Client: The target is a SET domain-containing protein from an Acidobacteriota bacterium, possibly just one domain of it: MRRFQTRAGPGRGRSDPGSDPGSDPGSDPGSDPGSRAAQSGARLMSKRMTRRGGLPGIVRRRSPVHGFGVFAVERIRKNARIIDYAGELVRNDDCEAREARYLADGCVWVFRVNRSWSRDAAVGGNIARFINHSCTPNCWFEVVDKTIWIRARRDIRRGEELTYDYSIIGERTIPCRCRPGCPNKI

The starting design is a 91-residue minibinder: MKYEVYNLLKTNDGDYVAALKTNSLDPNLLELVVLDPKGDIESFLITKEDFEKKKEEAKKEDPSEISEEKFSEEEKEEIIAKIIKLLNEPQ

Structure prediction before any mutation:
Amino acid sequence: MRRFQTRAGPGRGRSDPGSDPGSDPGSDPGSDPGSRAAQSGARLMSKRMTRRGGLPGIVRRRSPVHGFGVFAVERIRKNARIIDYAGELVRNDDCEAREARYLADGCVWVFRVNRSWSRDAAVGGNIARFINHSCTPNCWFEVVDKTIWIRARRDIRRGEELTYDYSIIGERTIPCRCRPGCPNKI
Amino acid sequence: MKYEVYNLLKTNDGDYVAALKTNSLDPNLLELVVLDPKGDIESFLITKEDFEKKKEEAKKEDPSEISEEKFSEEEKEEIIAKIIKLLNEPQ
Repeated sequence: MRRFQTRAGPGRGRSDPGSDPGSDPGSDPGSDPGSRAAQSGARLMSKRMTRRGGLPGIVRRRSPVHGFGVFAVERIRKNARIIDYAGELVRNDDCEAREARYLADGCVWVFRVNRSWSRDAAVGGNIARFINHSCTPNCWFEVVDKTIWIRARRDIRRGEELTYDYSIIGERTIPCRCRPGCPNKI
Repeated sequence: MKYEVYNLLKTNDGDYVAALKTNSLDPNLLELVVLDPKGDIESFLITKEDFEKKKEEAKKEDPSEISEEKFSEEEKEEIIAKIIKLLNEPQ
């Protein structure tokens, strides 16, 4: 079990896509509308998503309801490693100014690794930096050495948004907006 | 935010496709960013191997479908800067 937390500042001011009080026990999405990518059938990968070797497929896209999120493009089994949270390895003592700047822009991109180090996804980050918070998450994270792994907490259906709980930080000063009226702080 | 560019392509439909390197533990992972002509952006993960395979498949189906050699350096810089700006916008 990990106790490291994403360092938090004031709230980011966006709502979670969909107010979902607990999306866990849903059935698998039996039907898939299919890949509609091929209007002409010749487009490069702009309209297709592919499973990559060994790791589940995910995509970042704009939600029809609100902001950007990261979504599963295939079923992801419980406990699967999805992706590491990439970013420049920086000392915690050197993070204050950059974290304040990111938070003023509504972003939480510095992810604590341990007492001495964090990963700053603004530099060399990957898609994991866009995974949103939920109080009822379908993901969690594990730190191994200085690698932060995002992992499925339960089976995740195709099309479901990936989330993990930001609120395990000790201060809990940012209002949670995972759903309208959420009383929690992260 | 700094990105290291692995490849930049333009499709016949006017999309820009930027494959960006990451500091991910797996050095073969790329973040593939698609910017359409309307300015909408989408990104997903792909391995270098899968990216090259899909690029070759697209070229076999239509040799004019993608172009990576038609960019001036100025155009490349402008497109990458636009992509980085869009990726960094608050959610």

Where does it sit?

Consultant: Its fourth strand, including I41 to L45, lies against target V59, R60, R61 and F68. Its loops reach target D84 and the stretch from A122 to R129, while its first helix meets target M45. Every structure and binding effect here is computed, not measured. Each design is compared with the parent sequence, meaning the best so far.

Client: Binder L45 nestles among target R52, I58, I83 and I127, and binder K54 rests on target M45. With L45F and K54F, is binding tighter, looser or the same?

Consultant: Looser, by prediction, and no reliable pose emerges. Phenylalanine may crowd leucine's largely hydrophobic pocket, but either change could be responsible.

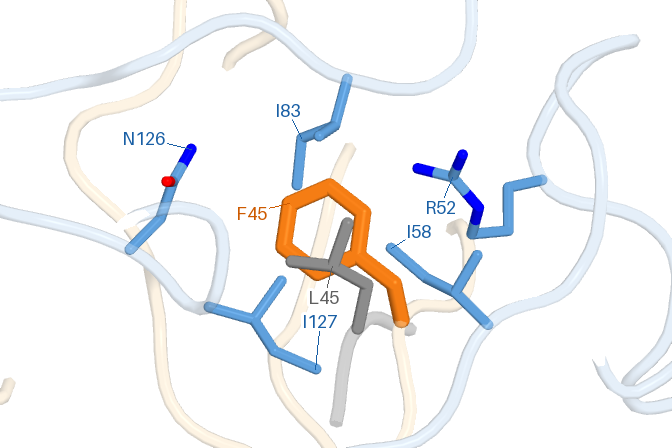
L45F is shown with target R52, I58, I83 and I127, with the old side chain gray, the new one orange and target residues blue. The close-ups each come from a single predicted structure, whose polar contacts are dashed; some don't hold up in repeat predictions, and the text doesn't count them.

Client: Binder I41 leans on target F68. Would I41L bind better or worse than the parent sequence?

Consultant: Neither; it is predicted to be about the same. Leucine only grazes target R60, R61 and F68, and the binder's contacts with target M45 lapse. Similar size and greasiness may make it tolerable.

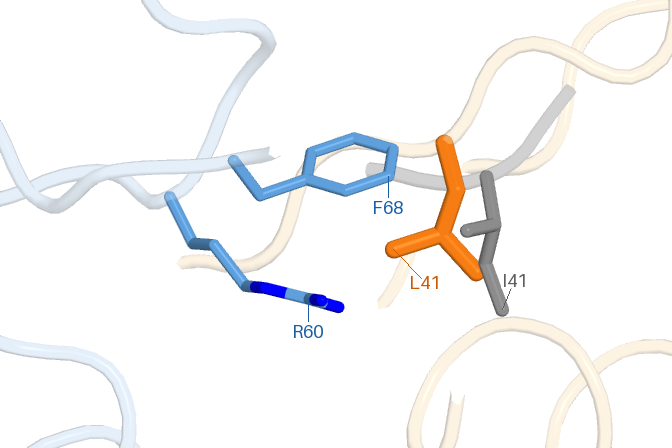
I41L is shown with target R60 and F68.

Client: Binder P90 has no lasting target contact. Does P90E help, hurt or stay neutral?

Consultant: It is modelled as neutral. Glutamate brushes target G67, F68 and F130, and the pose shifts. Salt bridges to target R60 and R61 appear elsewhere while contacts with target D84 and N126 go, perhaps cancelling out.

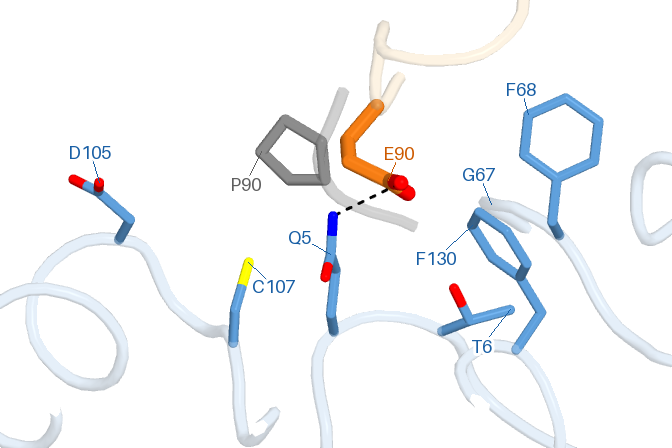
P90E is shown with target residues including G67, F68 and F130.

Client: Binder E61 makes no steady contact, and L87 skims target R60, R129 and F130. Would E61V with L87K lose grip?

Consultant: Yes, the predicted grip loosens, leaving no dependable pose. Lysine near two arginines could be repelled, though valine might also unsettle the binder's helix.

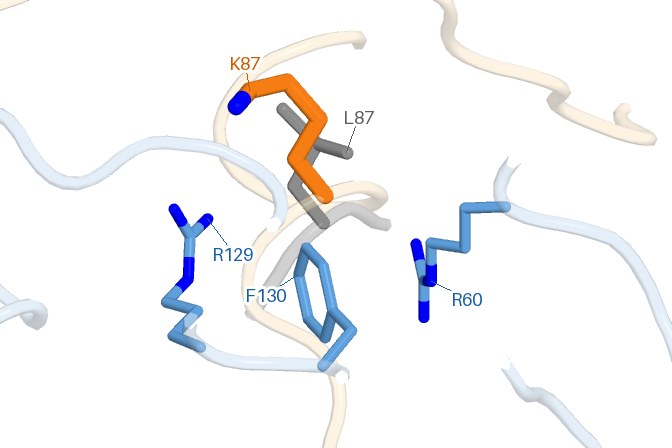
L87K is shown with target R60, R129 and F130.

Client: Binder E68, in a loop, has no steady contact either. How does E68L affect recognition?

Consultant: Predicted recognition improves greatly, and this becomes the parent sequence. Leucine also stays clear of the target. Elsewhere, binder Y3, T22 and N23 gain packing against target R129, G125 and G87, respectively. The effect seems indirect, and the contacts don't reveal its cause.

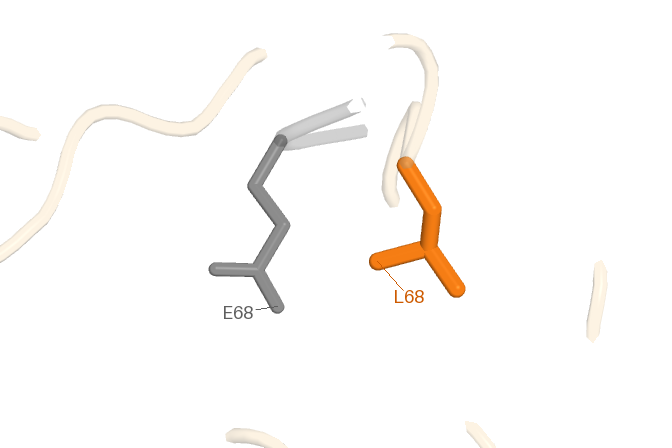
E68L is shown, with no target residue near enough to draw.

Client: Binder P90 now grazes target R3, while Q91 hydrogen-bonds to target R62 and lies against F68. What do P90K and Q91L do to binding strength?

Consultant: Computed strength falls sharply, with no trustworthy pose. Leucine cannot make glutamine's side-chain hydrogen bonds, and lysine adds positive charge near arginines. Either could matter.

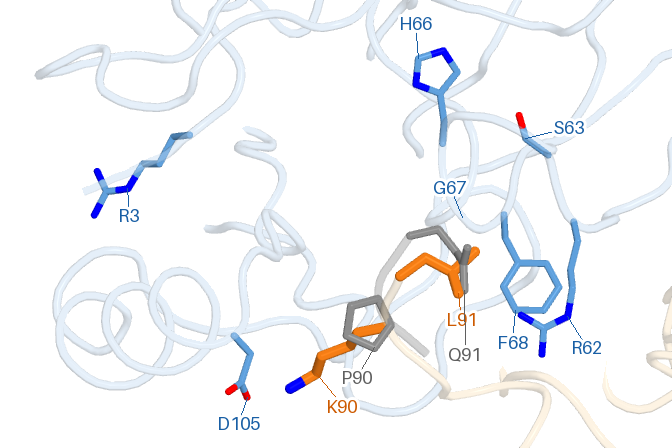
P90K and Q91L are shown with target residues including R3, R62 and F68.

Client: Binder L25 touches target T147 and W149, with a backbone hydrogen bond to D84, while binder E77 has no regular contact. Your verdict on L25K with E77K?

Consultant: Tighter, by prediction, so both join the parent sequence. K25 keeps the same contacts, and K77 stays off the target. Lysine's long hydrocarbon stem can pack much like leucine, and its charge may suit target D84, but neither change is tested alone.

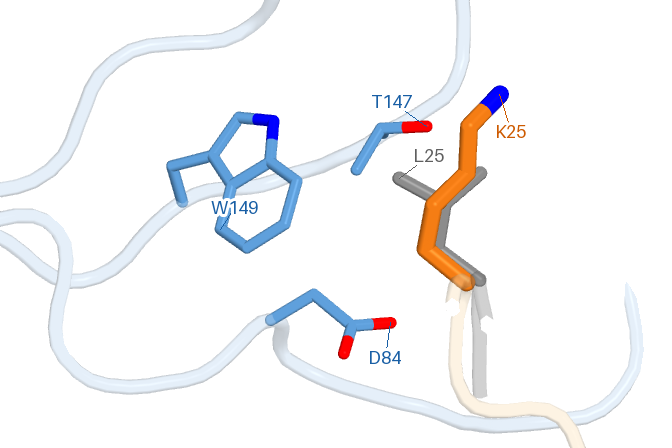
L25K is shown with target D84, T147 and W149.

Client: Binder K54 rests on target M45. Would K54R bind better or worse?

Consultant: Worse than the parent sequence, in the model. Arginine hydrogen-bonds to the backbone of target R43, L44 and S46, but binder K2 loses its backbone bond to target G124, and binder E31 leaves target N126. Those losses may outweigh the local gain.

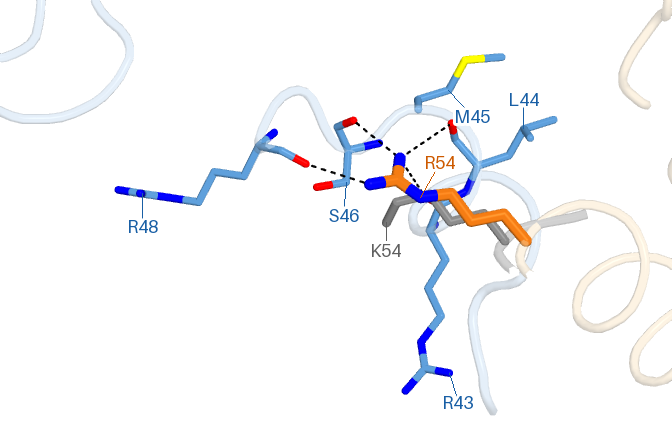
K54R is shown with target residues including R43, L44, M45 and S46.

Client: Binder I41 and Q91 both touch target F68. How do you rate I41Y with Q91F?

Consultant: The pair is predicted to hurt badly, and no convincing pose remains. Two added rings may be too bulky around target F68, though their effects can't be separated.

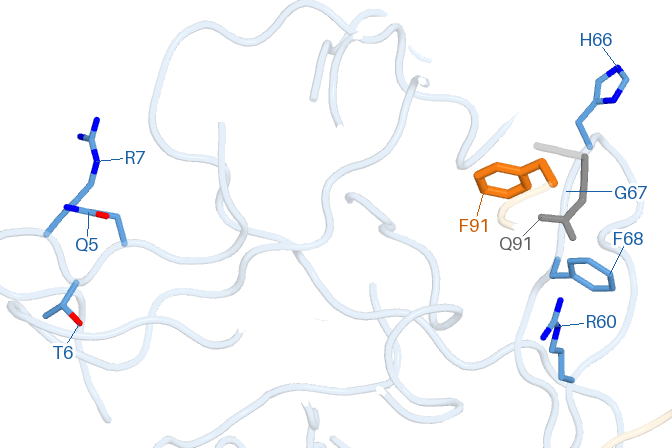
Q91F is shown with target residues including R60, G67 and F68.

Client: Binder E65 brushes target S40, and Q91 lies against target F68. Would E65L with Q91T lose grip?

Consultant: Yes, its expected grip loosens greatly. L65 meets target Q39, T91 makes a backbone hydrogen bond with target R62, and binder residues 11 to 13 gain contacts around target S40 and G41. Threonine no longer packs against F68, which may be costly, but E65L could contribute.

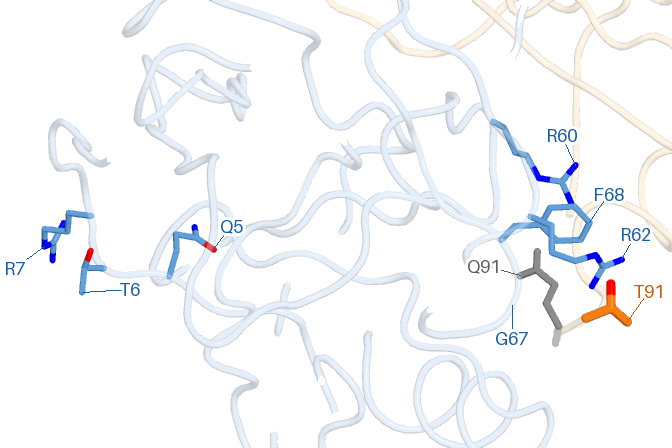
Q91T is shown with target residues including R62, G67 and F68.

Client: Binder F44 sits against target M49 and V59. What does F44H do to recognition?

Consultant: Predicted recognition suffers severely, with no credible pose. Histidine is smaller and more polar, probably a poor match for those hydrophobic neighbours.

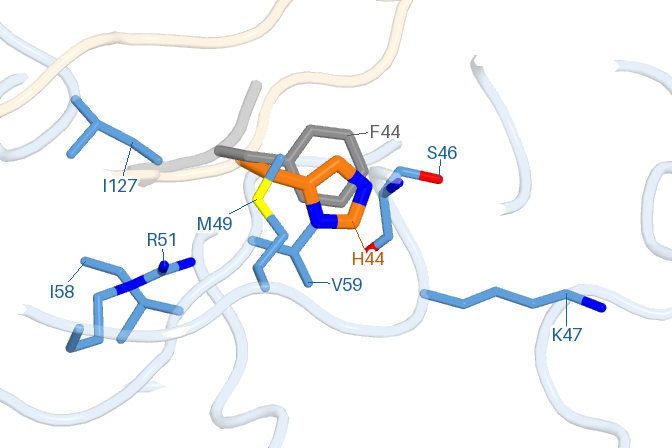
F44H is shown with target residues including M49 and V59.

Client: Binder N23 touches target G87 and G124, and bonds to G124 backbone to backbone. What is the impact of N23K?

Consultant: Computed binding strength increases, and the parent sequence takes this change. Lysine keeps those contacts and reaches target E88, while binder D13 meets target S40. Opposite charges plausibly help near E88, although no salt bridge is modelled.

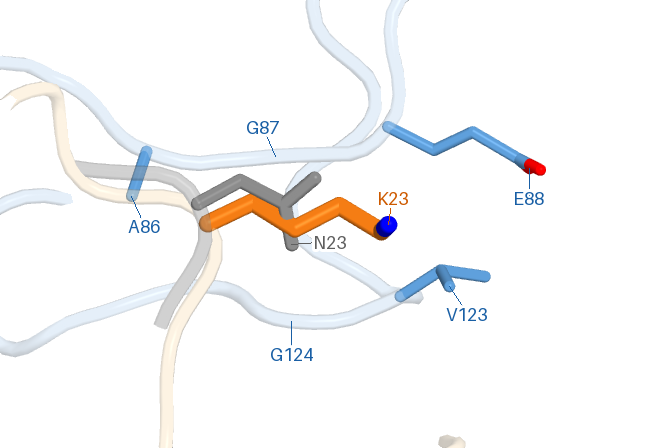
N23K is shown with target residues including G87, E88 and G124.

Client: Binder K54 still rests on target M45. Is K54Q tighter, looser or the same?

Consultant: About the same, by prediction. Glutamine keeps target M45 and adds R48, while binder D15 meets target A42. A positive charge seems dispensable here.

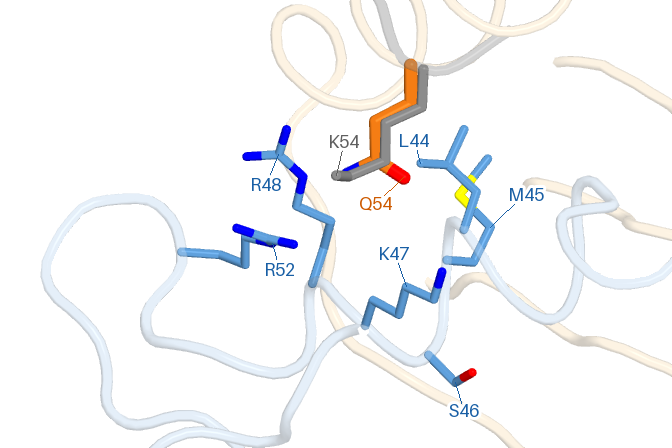
K54Q is shown with target residues including M45 and R48.

Client: Binder N88 lightly touches target W109, R129 and F130. Would N88R be better or worse?

Consultant: Neither; predicted binding is similar. Arginine forms a salt bridge with target D105 and lies on W109. Contacts with target S46 and M49 appear, but others with R129, V123 and S40 disappear, possibly offsetting the gains.

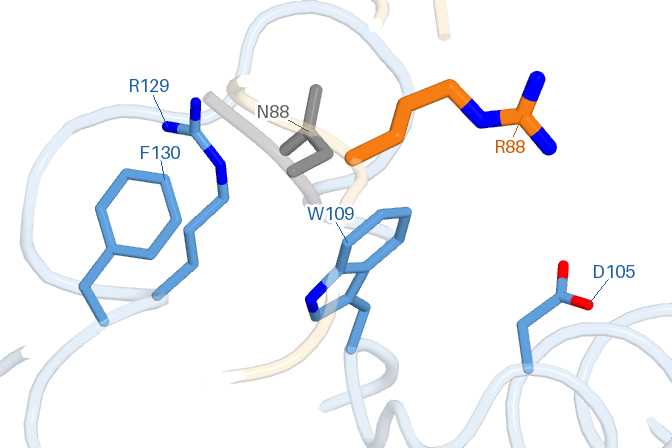
N88R is shown with target D105, W109, R129 and F130.

Client: Binder K54 touches target M45, while L87 lies against target F130 and makes a backbone hydrogen bond with R60. How do you rate K54R with L87S?

Consultant: The pair is predicted to help, and both are kept. R54 hydrogen-bonds to the backbone of target L44 and K47 while retaining M45. S87 hydrogen-bonds to target R60 and still touches F130. Binder Y3 gains target G124 and G125, though a few other contacts lapse. Since K54R alone fared worse, serine may supply the benefit, but it is never tested alone, and the parent sequence has since gained N23K.

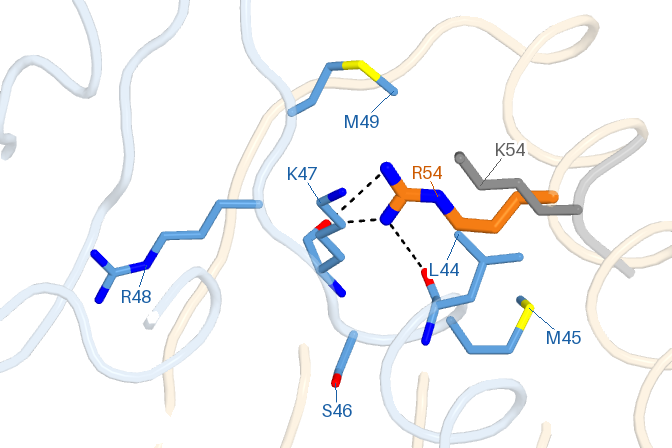
K54R is shown with target residues including L44, M45 and K47.

Client: Which design is best overall?

Consultant: That last one, carrying N23K, L25K, K54R, E68L, E77K and L87S. It has a confidently modelled interface and is predicted to bind far better than the start: MKYEVYNLLKTNDGDYVAALKTKSKDPNLLELVVLDPKGDIESFLITKEDFEKRKEEAKKEDPSEISLEKFSEEEKKEIIAKIIKLSNEPQ

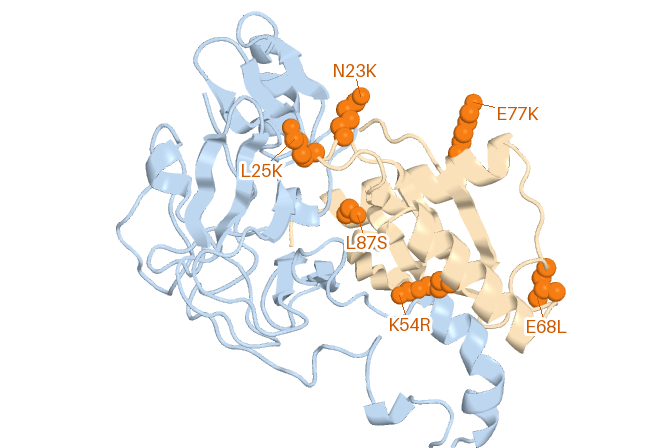
The final complex is shown with the target pale blue, the binder pale orange and side chains that differ from the start as orange spheres.

Client: What does this target want from a binder?

Consultant: The predictions favor a hydrophobic fourth strand, with isoleucine or leucine at binder position 41, phenylalanine at 44 and leucine at 45. Beside these, binder S43 pairs with the backbone of target R60, E31 and E42 form salt bridges with target arginines, and K2 and Y3 hold the target's A121 to R129 stretch.

They also favor lysine at binder 23, near target E88, and leucine at 68, for unexplained reasons. Lysines at binder 25 and 77 are supported only as a pair, as are R54 and S87.

The predictions argue against histidine at binder 44 and, less certainly, against added rings at 41, 45 or 54, or lysine at 87. Binder Q91 looks worth keeping, since every design replacing it fares far worse, though always alongside another change. Extra contacts alone don't ensure better predicted binding.